The target was a YCII-related domain-containing protein from Micromonospora, and the binder was a nanobody, a single antibody domain of 114 residues that meets its target mainly through three loops, CDR1 to CDR3. Every structure here was modelled, and every effect on binding was computed from the modelled interface; nothing was measured in a laboratory.

Target sequence: MRFILLKWLDGSGLPDISGWSVADIQRHSSYMDDVNRTIEATGELVSAHELAHPQQAIVVRADGSAPEVDALPAPGRHALAAYWLIDCTDHQRATEIATIISAAPGASALPLNHPIEVRPIMSWSTPMVDALPDWF

Starting nanobody: QVQLVESGGGLVQVGGSLRLSCVVSGSISSNYVLGWYRQAPGKRREMVADIWPGGTTFYAGSVKGRFTISRDNAKKTSYLQMNNVKPEDTGVYYCRLRDYYDYWGQGTQVTVSS

Predicted structure:
């Protein structure tokens, strides 16, 4: 089964790393690399990416308006920081993987406990027409 | 100074069971990953199992369902329960600890015989 794991920036926009030492930043980066390598080694990682700073986001609408630049952060618009696309047994397994991502070390090696959204990916055999009434 | 000491290796018959232990000594952070790796003669060292803080586990496909990794944080100890062992499980088993730095034990021999 495929799941997407989503790390959102909160309403502040950027992660607050102002209290982090150089060692804290390096520890966090090394931990996240280790997470990705571990999930890859078991065949459970499809892809994972960190996204550029939200200020680089452009919002486009097909209503003739110009693209919105510098559109994030904004009230009611949470910016995505990173995602993991995984292929694993079930929702419980996806939650177990998300737990180690959430627990990434921050200042003084303390776990951040960042919220990680876990969402199953719909198969191509599920018609989009059946899903549209629930989205709108 | 961090040291890892493996124990519990030895001779085991095909289909049998063996339990490996790794005791960690020295000063380490509280947020570390414990793992087991193995090396057969003429082969590269390969991952067997990892256990992350909070208990999330990862297994190589060749051992999944037969081996179980666990940890006792109070004793700073990792365990590898090896069930239904096969000839291809023969090798030197190394304990590994990661907490930003990478630490290895000296290894313990496991030999599976018929």
């Amino acid at each position: 089964m495929r799941f997407i794991l989503l790390k959102w920036l909160d309403g502040s926009g950027l992660p607050d790393i102002s209290g982090w030492s150089v060692a804290d930043i390096q520890r966090h980066s090394s931990y996240m690399d280790d997470v990705n390598r571990t999930i890859e080694a078991t065949g459970e990682l499809v892809s994972a990416h960190e996204l550029a700073h939200p200020q680089q986001a452009i919002v486009v609408r097909a209503d003739g308006s110009a693209p919105e630049v510098d559109a994030l952060p904004a009230p009611g618009r949470h910016a995505l920081a990173a995602y993991w696309l995984i292929d694993c047994t079930d929702h419980q397994r996806a939650t177990e993987i998300a737990t180690i991502i959430s627990a990434a070390p921050g200042a003084s090696a303390l776990p951040l406990n960042h919220p990680i959204e876990v969402r199953p990916i719909m198969s191509w055999s599920t018609p989009m027409v059946d899903a549209l009434p629930d989205w709108f | 100074q961090v040291q890892l000491v493996e124990s519990g290796g030895g001779l085991v018959q095909v289909g049998g069971s063996l339990r490996l232990s790794c005791v960690v000594s020295g000063s380490i952070s509280s947020n570390y990953v414990l793992g087991w790796y193995r090396q057969a003669p003429g082969k590269r060292r390969e991952m067997v199992a990892d256990i992350w803080p909070g208990g999330t586990t990862f297994y190589a496909g060749s051992v999944k369902g037969r081996f179980t990794i666990s940890r006792d944080n109070a004793k700073k100890t990792s365990y590898l329960q090896m069930n239904n062992v096969k000839p291809e499980d023969t090798g030197v088993y190394y304990c590994r600890l990661r907490d930003y730095y990478d630490y290895w034990g000296q290894g313990t021999q496991v030999t599976v015989s018929s």

Residues are numbered sequentially along each chain shown, not by an antibody scheme. In the starting model, the nanobody lay against a mostly helical face of the target, with CDR2 doing most of the work. The binder's Trp52 rested against the target's Tyr31, Asp34, Val35, Thr38 and Ile100. Its Phe58 sat among Thr38, Ile39, Thr42, Arg93, Ile97 and Ile100. Between them, the Thr56 side chain hydrogen-bonded to the backbone of Glu96 and touched Ile100, while the backbone of Thr57 hydrogen-bonded to Arg93. From CDR3, Arg98 formed a salt bridge with Asp34, and Tyr100 hydrogen-bonded to Gln26 while lying against Arg27 and Ser30. This was the first working design.

### Leucine at positions 50 and 58

Model says leucine in place of Asp50 and leucine in place of Phe58 together greatly weaken the interface with the target. The working design stayed as it was. Asp50 had made only marginal contact with the target's Thr38, whereas Phe58 filled a largely nonpolar patch. The variant's own placement was too uncertain to read new contacts from. Losing the aromatic ring at 58 may have mattered, but the pair cannot be separated.

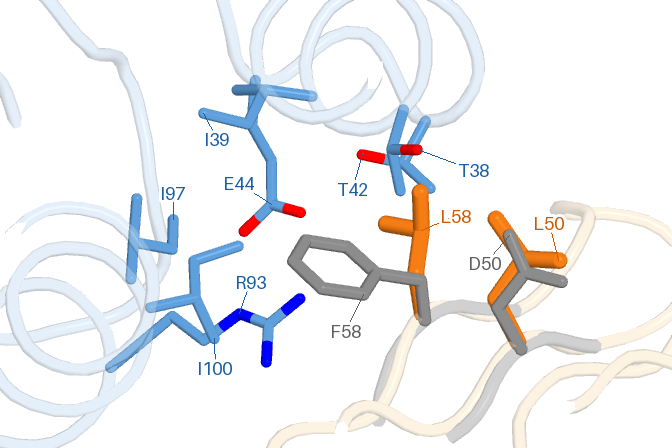
Leucine in place of Phe58 and of Asp50, laid onto the earlier design's pose, with old side chains gray, new ones orange and target residues, including Thr38, Arg93 and Ile100, blue. Here and below, any dashes link polar atoms that lie close in one sampled model; only those that persist from model to model count as bonds in the text.

### Methionine at 58, tryptophan at 100

Probably, methionine in place of Phe58 with tryptophan in place of Tyr100 leaves the binder holding the target far less tightly. The pair was dropped. Phe58 had been in the Thr38–Ile100 patch, and Tyr100 had held Gln26 by a hydrogen bond at the other end of the interface. No reliable contacts could be assigned to either newcomer. Methionine is nonpolar but has no ring, which may have cost contact at 58; the share due to tryptophan is unknown.

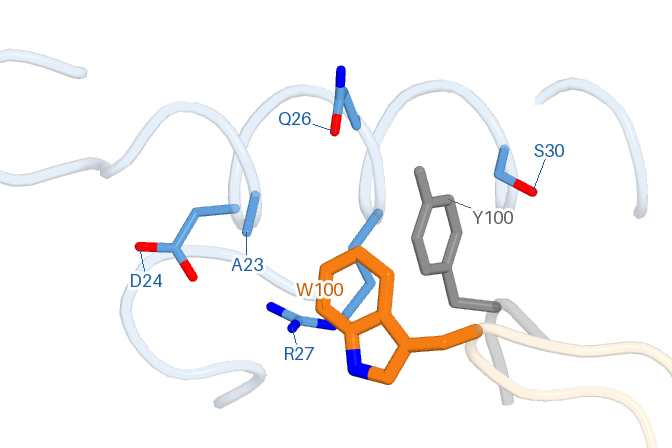
Tryptophan in place of Tyr100, laid onto the earlier design's pose, near the target's Gln26, Arg27 and Ser30.

### Leucine at position 31

The complex between the target and the variant with leucine in place of Asn31 is predicted to bind less tightly than the working design, which was therefore kept. Asn31, in CDR1, had only grazed the target's Ala103, Pro105 and Ala109. This was a single replacement, so the loss belongs to it, but the model gave no dependable position for the leucine. The contacts do not explain why a greasy side chain fared worse beside such nonpolar neighbors.

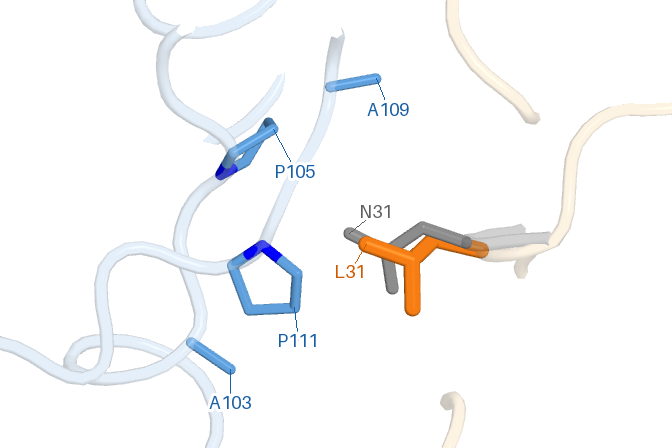
Leucine in place of Asn31, near the target's Ala103, Pro105 and Ala109.

### Serine at 56, glutamine at 57

It is serine in place of Thr56 and glutamine in place of Thr57 that were being evaluated, and the resulting binder is predicted to be a looser binder of the target than the working design. Neither was carried forward. Thr56 had bonded to the backbone of Glu96 and touched Ile100; Thr57 had used its own backbone to reach Arg93. The new contacts could not be resolved. Serine keeps threonine's hydroxyl but lacks its methyl group, so lost nonpolar contact at 56 is one possible cause.

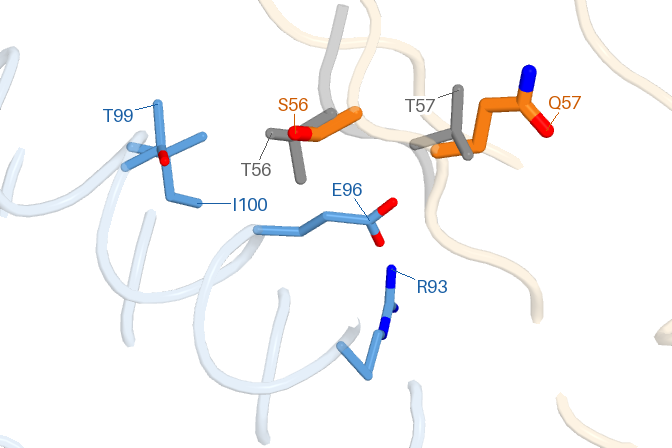
Serine in place of Thr56 and glutamine in place of Thr57, near the target's Arg93, Glu96 and Ile100.

### Methionine at 53, isoleucine at 56

The variant with methionine in place of Pro53 and isoleucine in place of Thr56 is thought to leave this binder much better able to bind the target. It became the working design. Pro53 had made no lasting contact, while Met53 now reached the target's Ala103. Ile56 gave up threonine's hydrogen bond to Glu96 but lay against Glu96, Thr99 and Ile100. Added nonpolar contact probably outweighed the lost bond, though the two replacements were not tested apart.

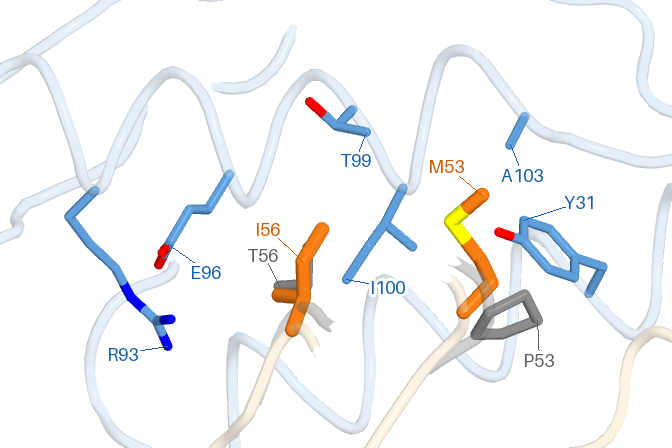
Isoleucine in place of Thr56 and methionine in place of Pro53, near the target's Glu96, Thr99, Ile100 and Ala103.

### Tyrosine at 58, tryptophan at 100

Model says tyrosine in place of Phe58 with tryptophan in place of Tyr100 greatly weakens the interface with the target. The working design was retained. In it, Phe58 touched the target's Thr38, Thr42, Arg93, Ile97 and Ile100, and Tyr100 kept its hydrogen bond to Gln26. The variant yielded no trustworthy contacts. Tyrosine preserves the ring but adds a polar hydroxyl, which may suit this largely nonpolar patch poorly; tryptophan may also have contributed.

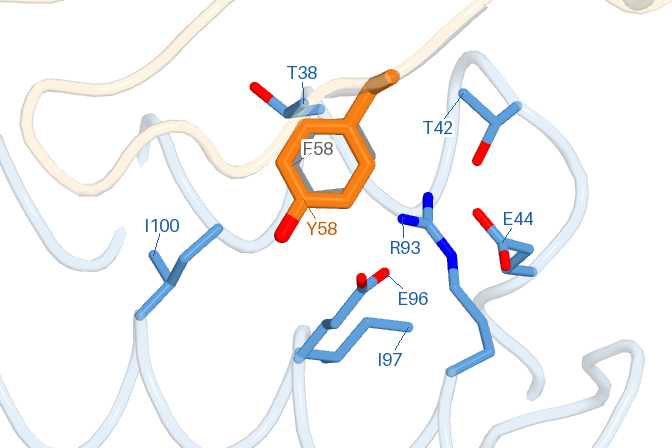
Tyrosine in place of Phe58, laid onto the earlier design's pose, near the target's Thr38, Thr42, Arg93 and Ile100.

### Aspartate at 55, glutamate at 100

Probably, aspartate in place of Gly55 with glutamate in place of Tyr100 leaves the binder holding the target more tightly. This candidate became the working design. Neither Gly55 nor Asp55 had a lasting target contact. At 100, the tyrosine's bond to Gln26 and its contact with Ser30 gave way to a salt bridge between Glu100 and the target's Arg27. Elsewhere, the binder's Met47 now met Ala41, Asp50 hydrogen-bonded to Thr38, and Met53 reached Tyr31. Opposite charges at 100 offer a plausible reason, but Asp55 cannot be excluded.

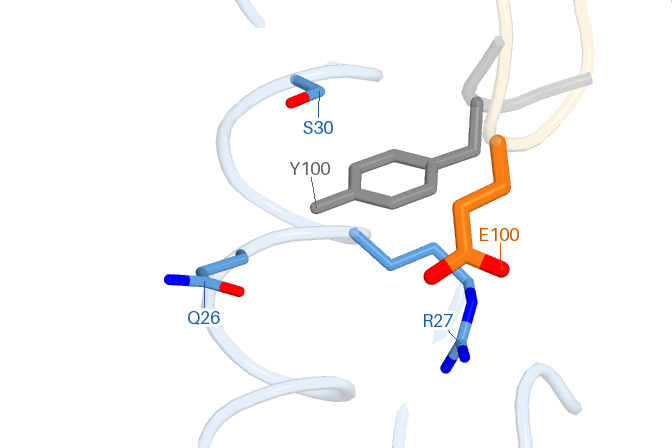
Glutamate in place of Tyr100, near the target's Gln26, Arg27 and Ser30.

### Isoleucine at 58, lysine at 59

The complex between the target and the variant with isoleucine in place of Phe58 and lysine in place of Tyr59 is predicted to bind far less tightly than the working design, which stayed unchanged. Phe58 was still among Thr38, Thr42, Arg93, Ile97 and Ile100, while Tyr59 only brushed Thr42. The variant's interface was too poorly defined to describe. Isoleucine is nonpolar but not aromatic, so a missing ring may again be involved, alongside any effect of lysine.

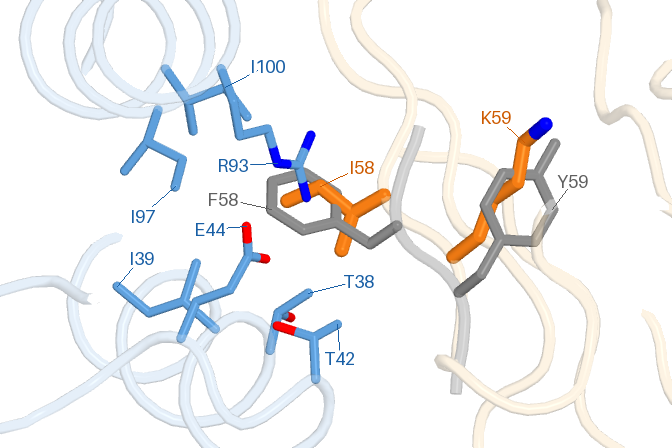
Isoleucine in place of Phe58 and lysine in place of Tyr59, near the target's Thr38, Thr42, Arg93 and Ile100.

### Leucine at position 52

It is leucine in place of Trp52 that was being evaluated, and the resulting binder is predicted to be a much looser binder of the target than the working design. The tryptophan was kept. It had spanned the target's Tyr31, Asp34, Val35, Thr38 and Ile100, and no comparable set of contacts could be assigned to leucine. Because nothing else changed, the predicted loss traces to this position. Leucine is smaller and has no aromatic ring, so it probably could not cover the same surface.

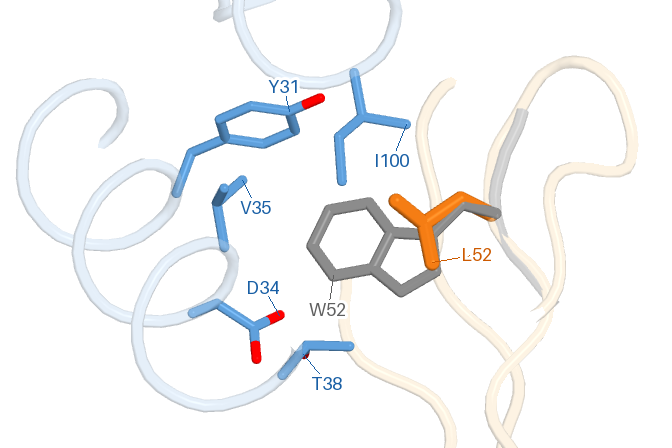
Leucine in place of Trp52, laid onto the earlier design's pose, near the target's Tyr31, Asp34, Val35, Thr38 and Ile100.

### Tyrosine at 58, alanine at 59

The variant with tyrosine in place of Phe58 and alanine in place of Tyr59 is thought to leave this binder far less able to bind the target. The working design stood. Phe58 had been well surrounded by target residues, Tyr59 only lightly engaged with Thr42. No firm contacts emerged for the new pair. The hydroxyl added at 58 may be unwelcome in a mostly nonpolar setting, but removing the Tyr59 side chain could also have hurt.

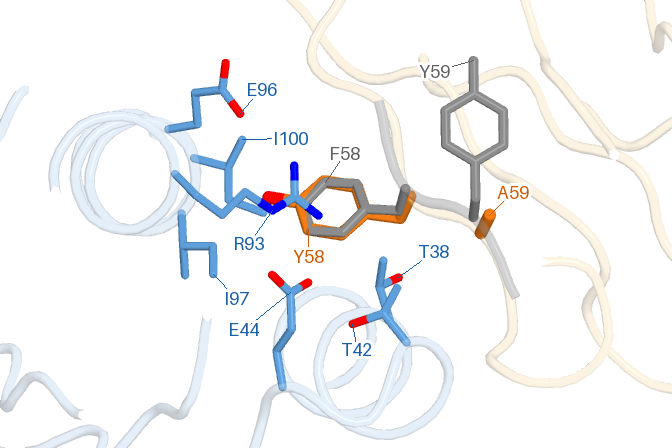
Tyrosine in place of Phe58 and alanine in place of Tyr59, near the target's Thr38, Thr42, Arg93 and Ile100.

### Arginine at position 52

Model says arginine in place of Trp52 greatly weakens the interface with the target. The replacement was not kept. Here the new contacts were visible: Arg52 formed a salt bridge with the target's Asp34 and a hydrogen bond to Thr38, and still touched Ile100. But contact with Tyr31 and Val35 was gone, as were Met47's contact with Ala41, Asp50's bond to Thr38 and Met53's contact with Tyr31. The polar gains apparently did not repay the lost aromatic surface.

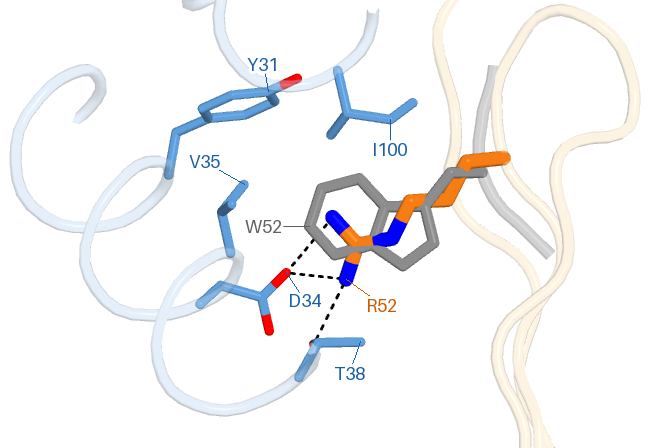
Arginine in place of Trp52, near the target's Tyr31, Asp34, Val35, Thr38 and Ile100.

### Serine at 52, proline at 98

Probably, serine in place of Trp52 with proline in place of Arg98 leaves the binder holding the target far less tightly. Both original residues were retained. Trp52 had supplied broad contact, and Arg98 a salt bridge to the target's Asp34. The variant's contacts could not be established. Serine is tiny beside tryptophan, and proline has no charge with which to answer Asp34; either loss could have contributed.

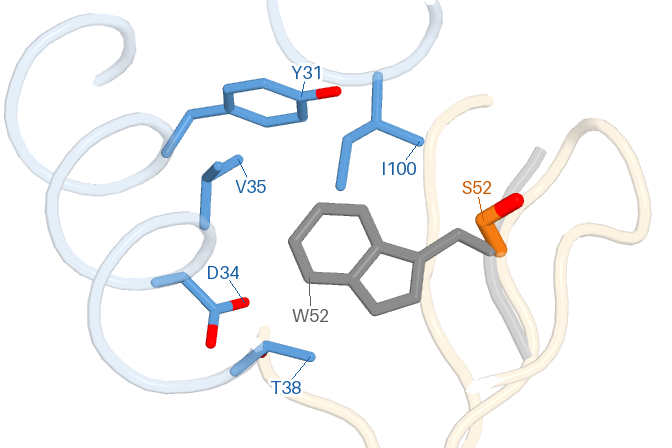
Serine in place of Trp52, laid onto the earlier design's pose, near the target's Tyr31, Asp34, Val35, Thr38 and Ile100.

### Isoleucine at position 34

The complex between the target and the variant with isoleucine in place of Leu34 is predicted to bind more tightly than the working design, and the variant took its place. Residue 34, in CDR1, had no lasting target contact before or after. The differences lay elsewhere: the binder's Arg96 gained a salt bridge with Asp34 of the target, while Asp50 lost its bond to Thr38 and Phe58 its contact with Ile97. The effect is presumably indirect, and the contacts do not show how it arose.

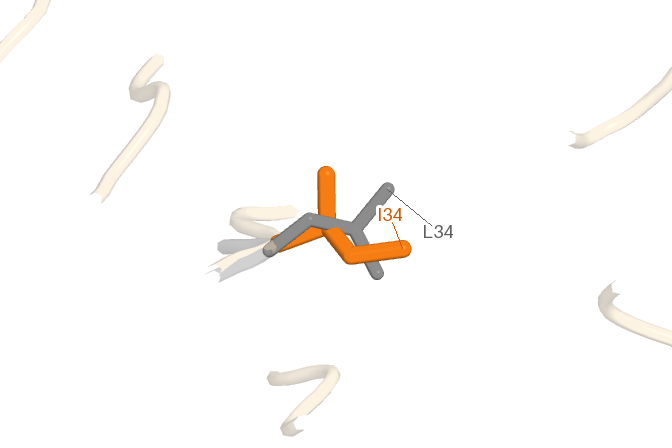
Isoleucine in place of Leu34, with no target residue close enough to be drawn.

### Phenylalanine at 52, serine at 53

It is phenylalanine in place of Trp52 and serine in place of Met53 that were being evaluated, and the resulting binder is predicted to be a much looser binder of the target than the working design. The pair was set aside. Phe52 kept Tyr31, Val35, Thr38 and Ile100 but lost Asp34. Ser53 lost Ile100, kept Tyr31 and Ala103, and added a hydrogen bond to Ala103's backbone. The binder also shifted on the target, losing Met47's contact with Ala41, Ile56's with Glu96 and Thr57's backbone bond to Arg93. Two smaller side chains may simply have filled the site less well.

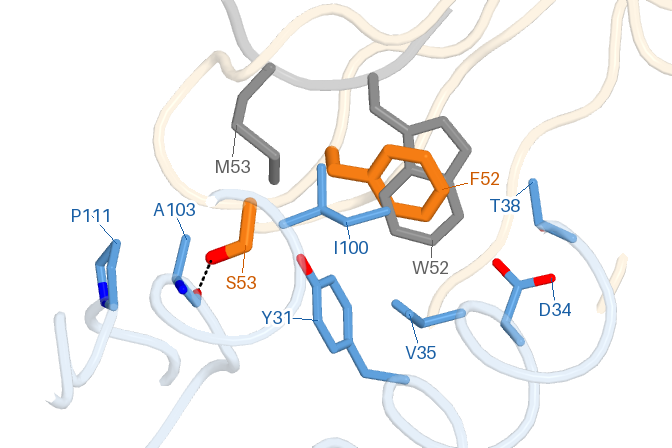
Phenylalanine in place of Trp52 and serine in place of Met53, near the target's Tyr31, Asp34, Ile100 and Ala103.

### Valine at 57, arginine at 59

The variant with valine in place of Thr57 and arginine in place of Tyr59 is thought to leave this binder about as able to bind the target. With no clear gain, the working design was kept. Val57 retained the backbone hydrogen bond to the target's Arg93, as might be expected of a bond that does not use the side chain. Arg59, like Tyr59, only skimmed Thr42. Small gains by Met47 at Thr38 and Phe58 at Ile97 brought no evident benefit.

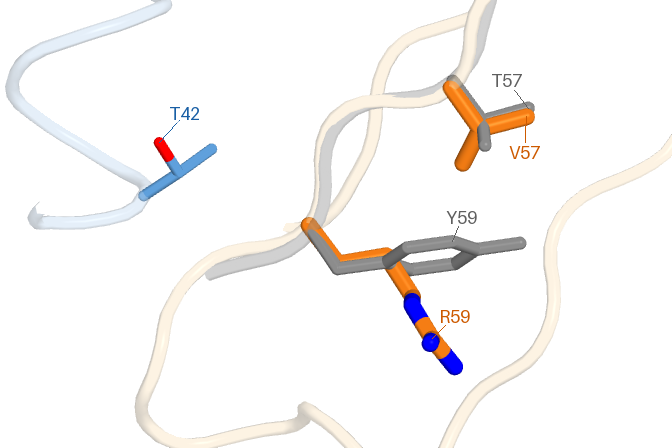
Valine in place of Thr57 and arginine in place of Tyr59, near the target's Thr42.

### The final design

The best design overall was the one carrying isoleucine at 34, methionine at 53, aspartate at 55, isoleucine at 56 and glutamate at 100. It is predicted to bind far more tightly than the starting nanobody.

Final nanobody: QVQLVESGGGLVQVGGSLRLSCVVSGSISSNYVIGWYRQAPGKRREMVADIWMGDITFYAGSVKGRFTISRDNAKKTSYLQMNNVKPEDTGVYYCRLRDEYDYWGQGTQVTVSS

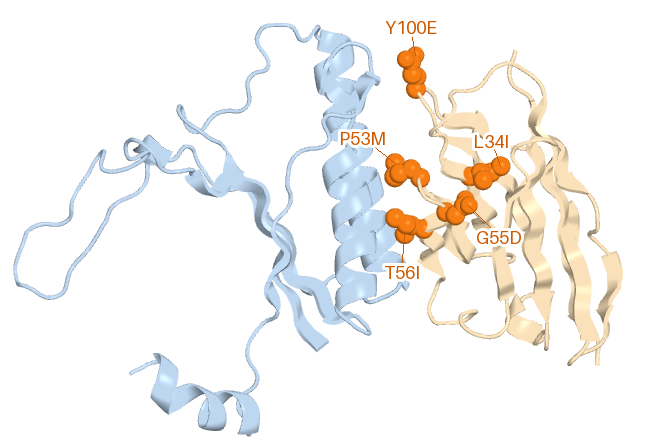
The whole final complex, with the target pale blue, the binder pale orange and the side chains that differ from the start shown as orange spheres.

### What this target wants from a binder

The predictions favor a broad, mostly nonpolar CDR2 surface against the target's helical face. Trp52 is the clearest anchor: leucine and arginine each failed there alone, and serine and phenylalanine failed in pairs. A large aromatic side chain is favored, and a salt bridge is no substitute. Phenylalanine is also favored at 58, where leucine, methionine, isoleucine and tyrosine all accompanied large predicted losses, though never alone.

Nonpolar side chains at 53 and 56 look favorable near Ala103, Thr99 and Ile100, with their separate shares unknown. At 57, the backbone bond to Arg93 seems to matter more than the threonine side chain, since valine kept it.

Charge is best matched at the edges. Arginines at 96 and 98 can face the target's Asp34, and an acid at 100 can face Arg27, although that last contact is not among the confident ones in the final model. Tryptophan at 100 appeared only in losing pairs. Leucine at 31 is best avoided, and isoleucine at 34 is favored for reasons the contacts leave open. Position 59 tolerated arginine, but it offers little direct grip.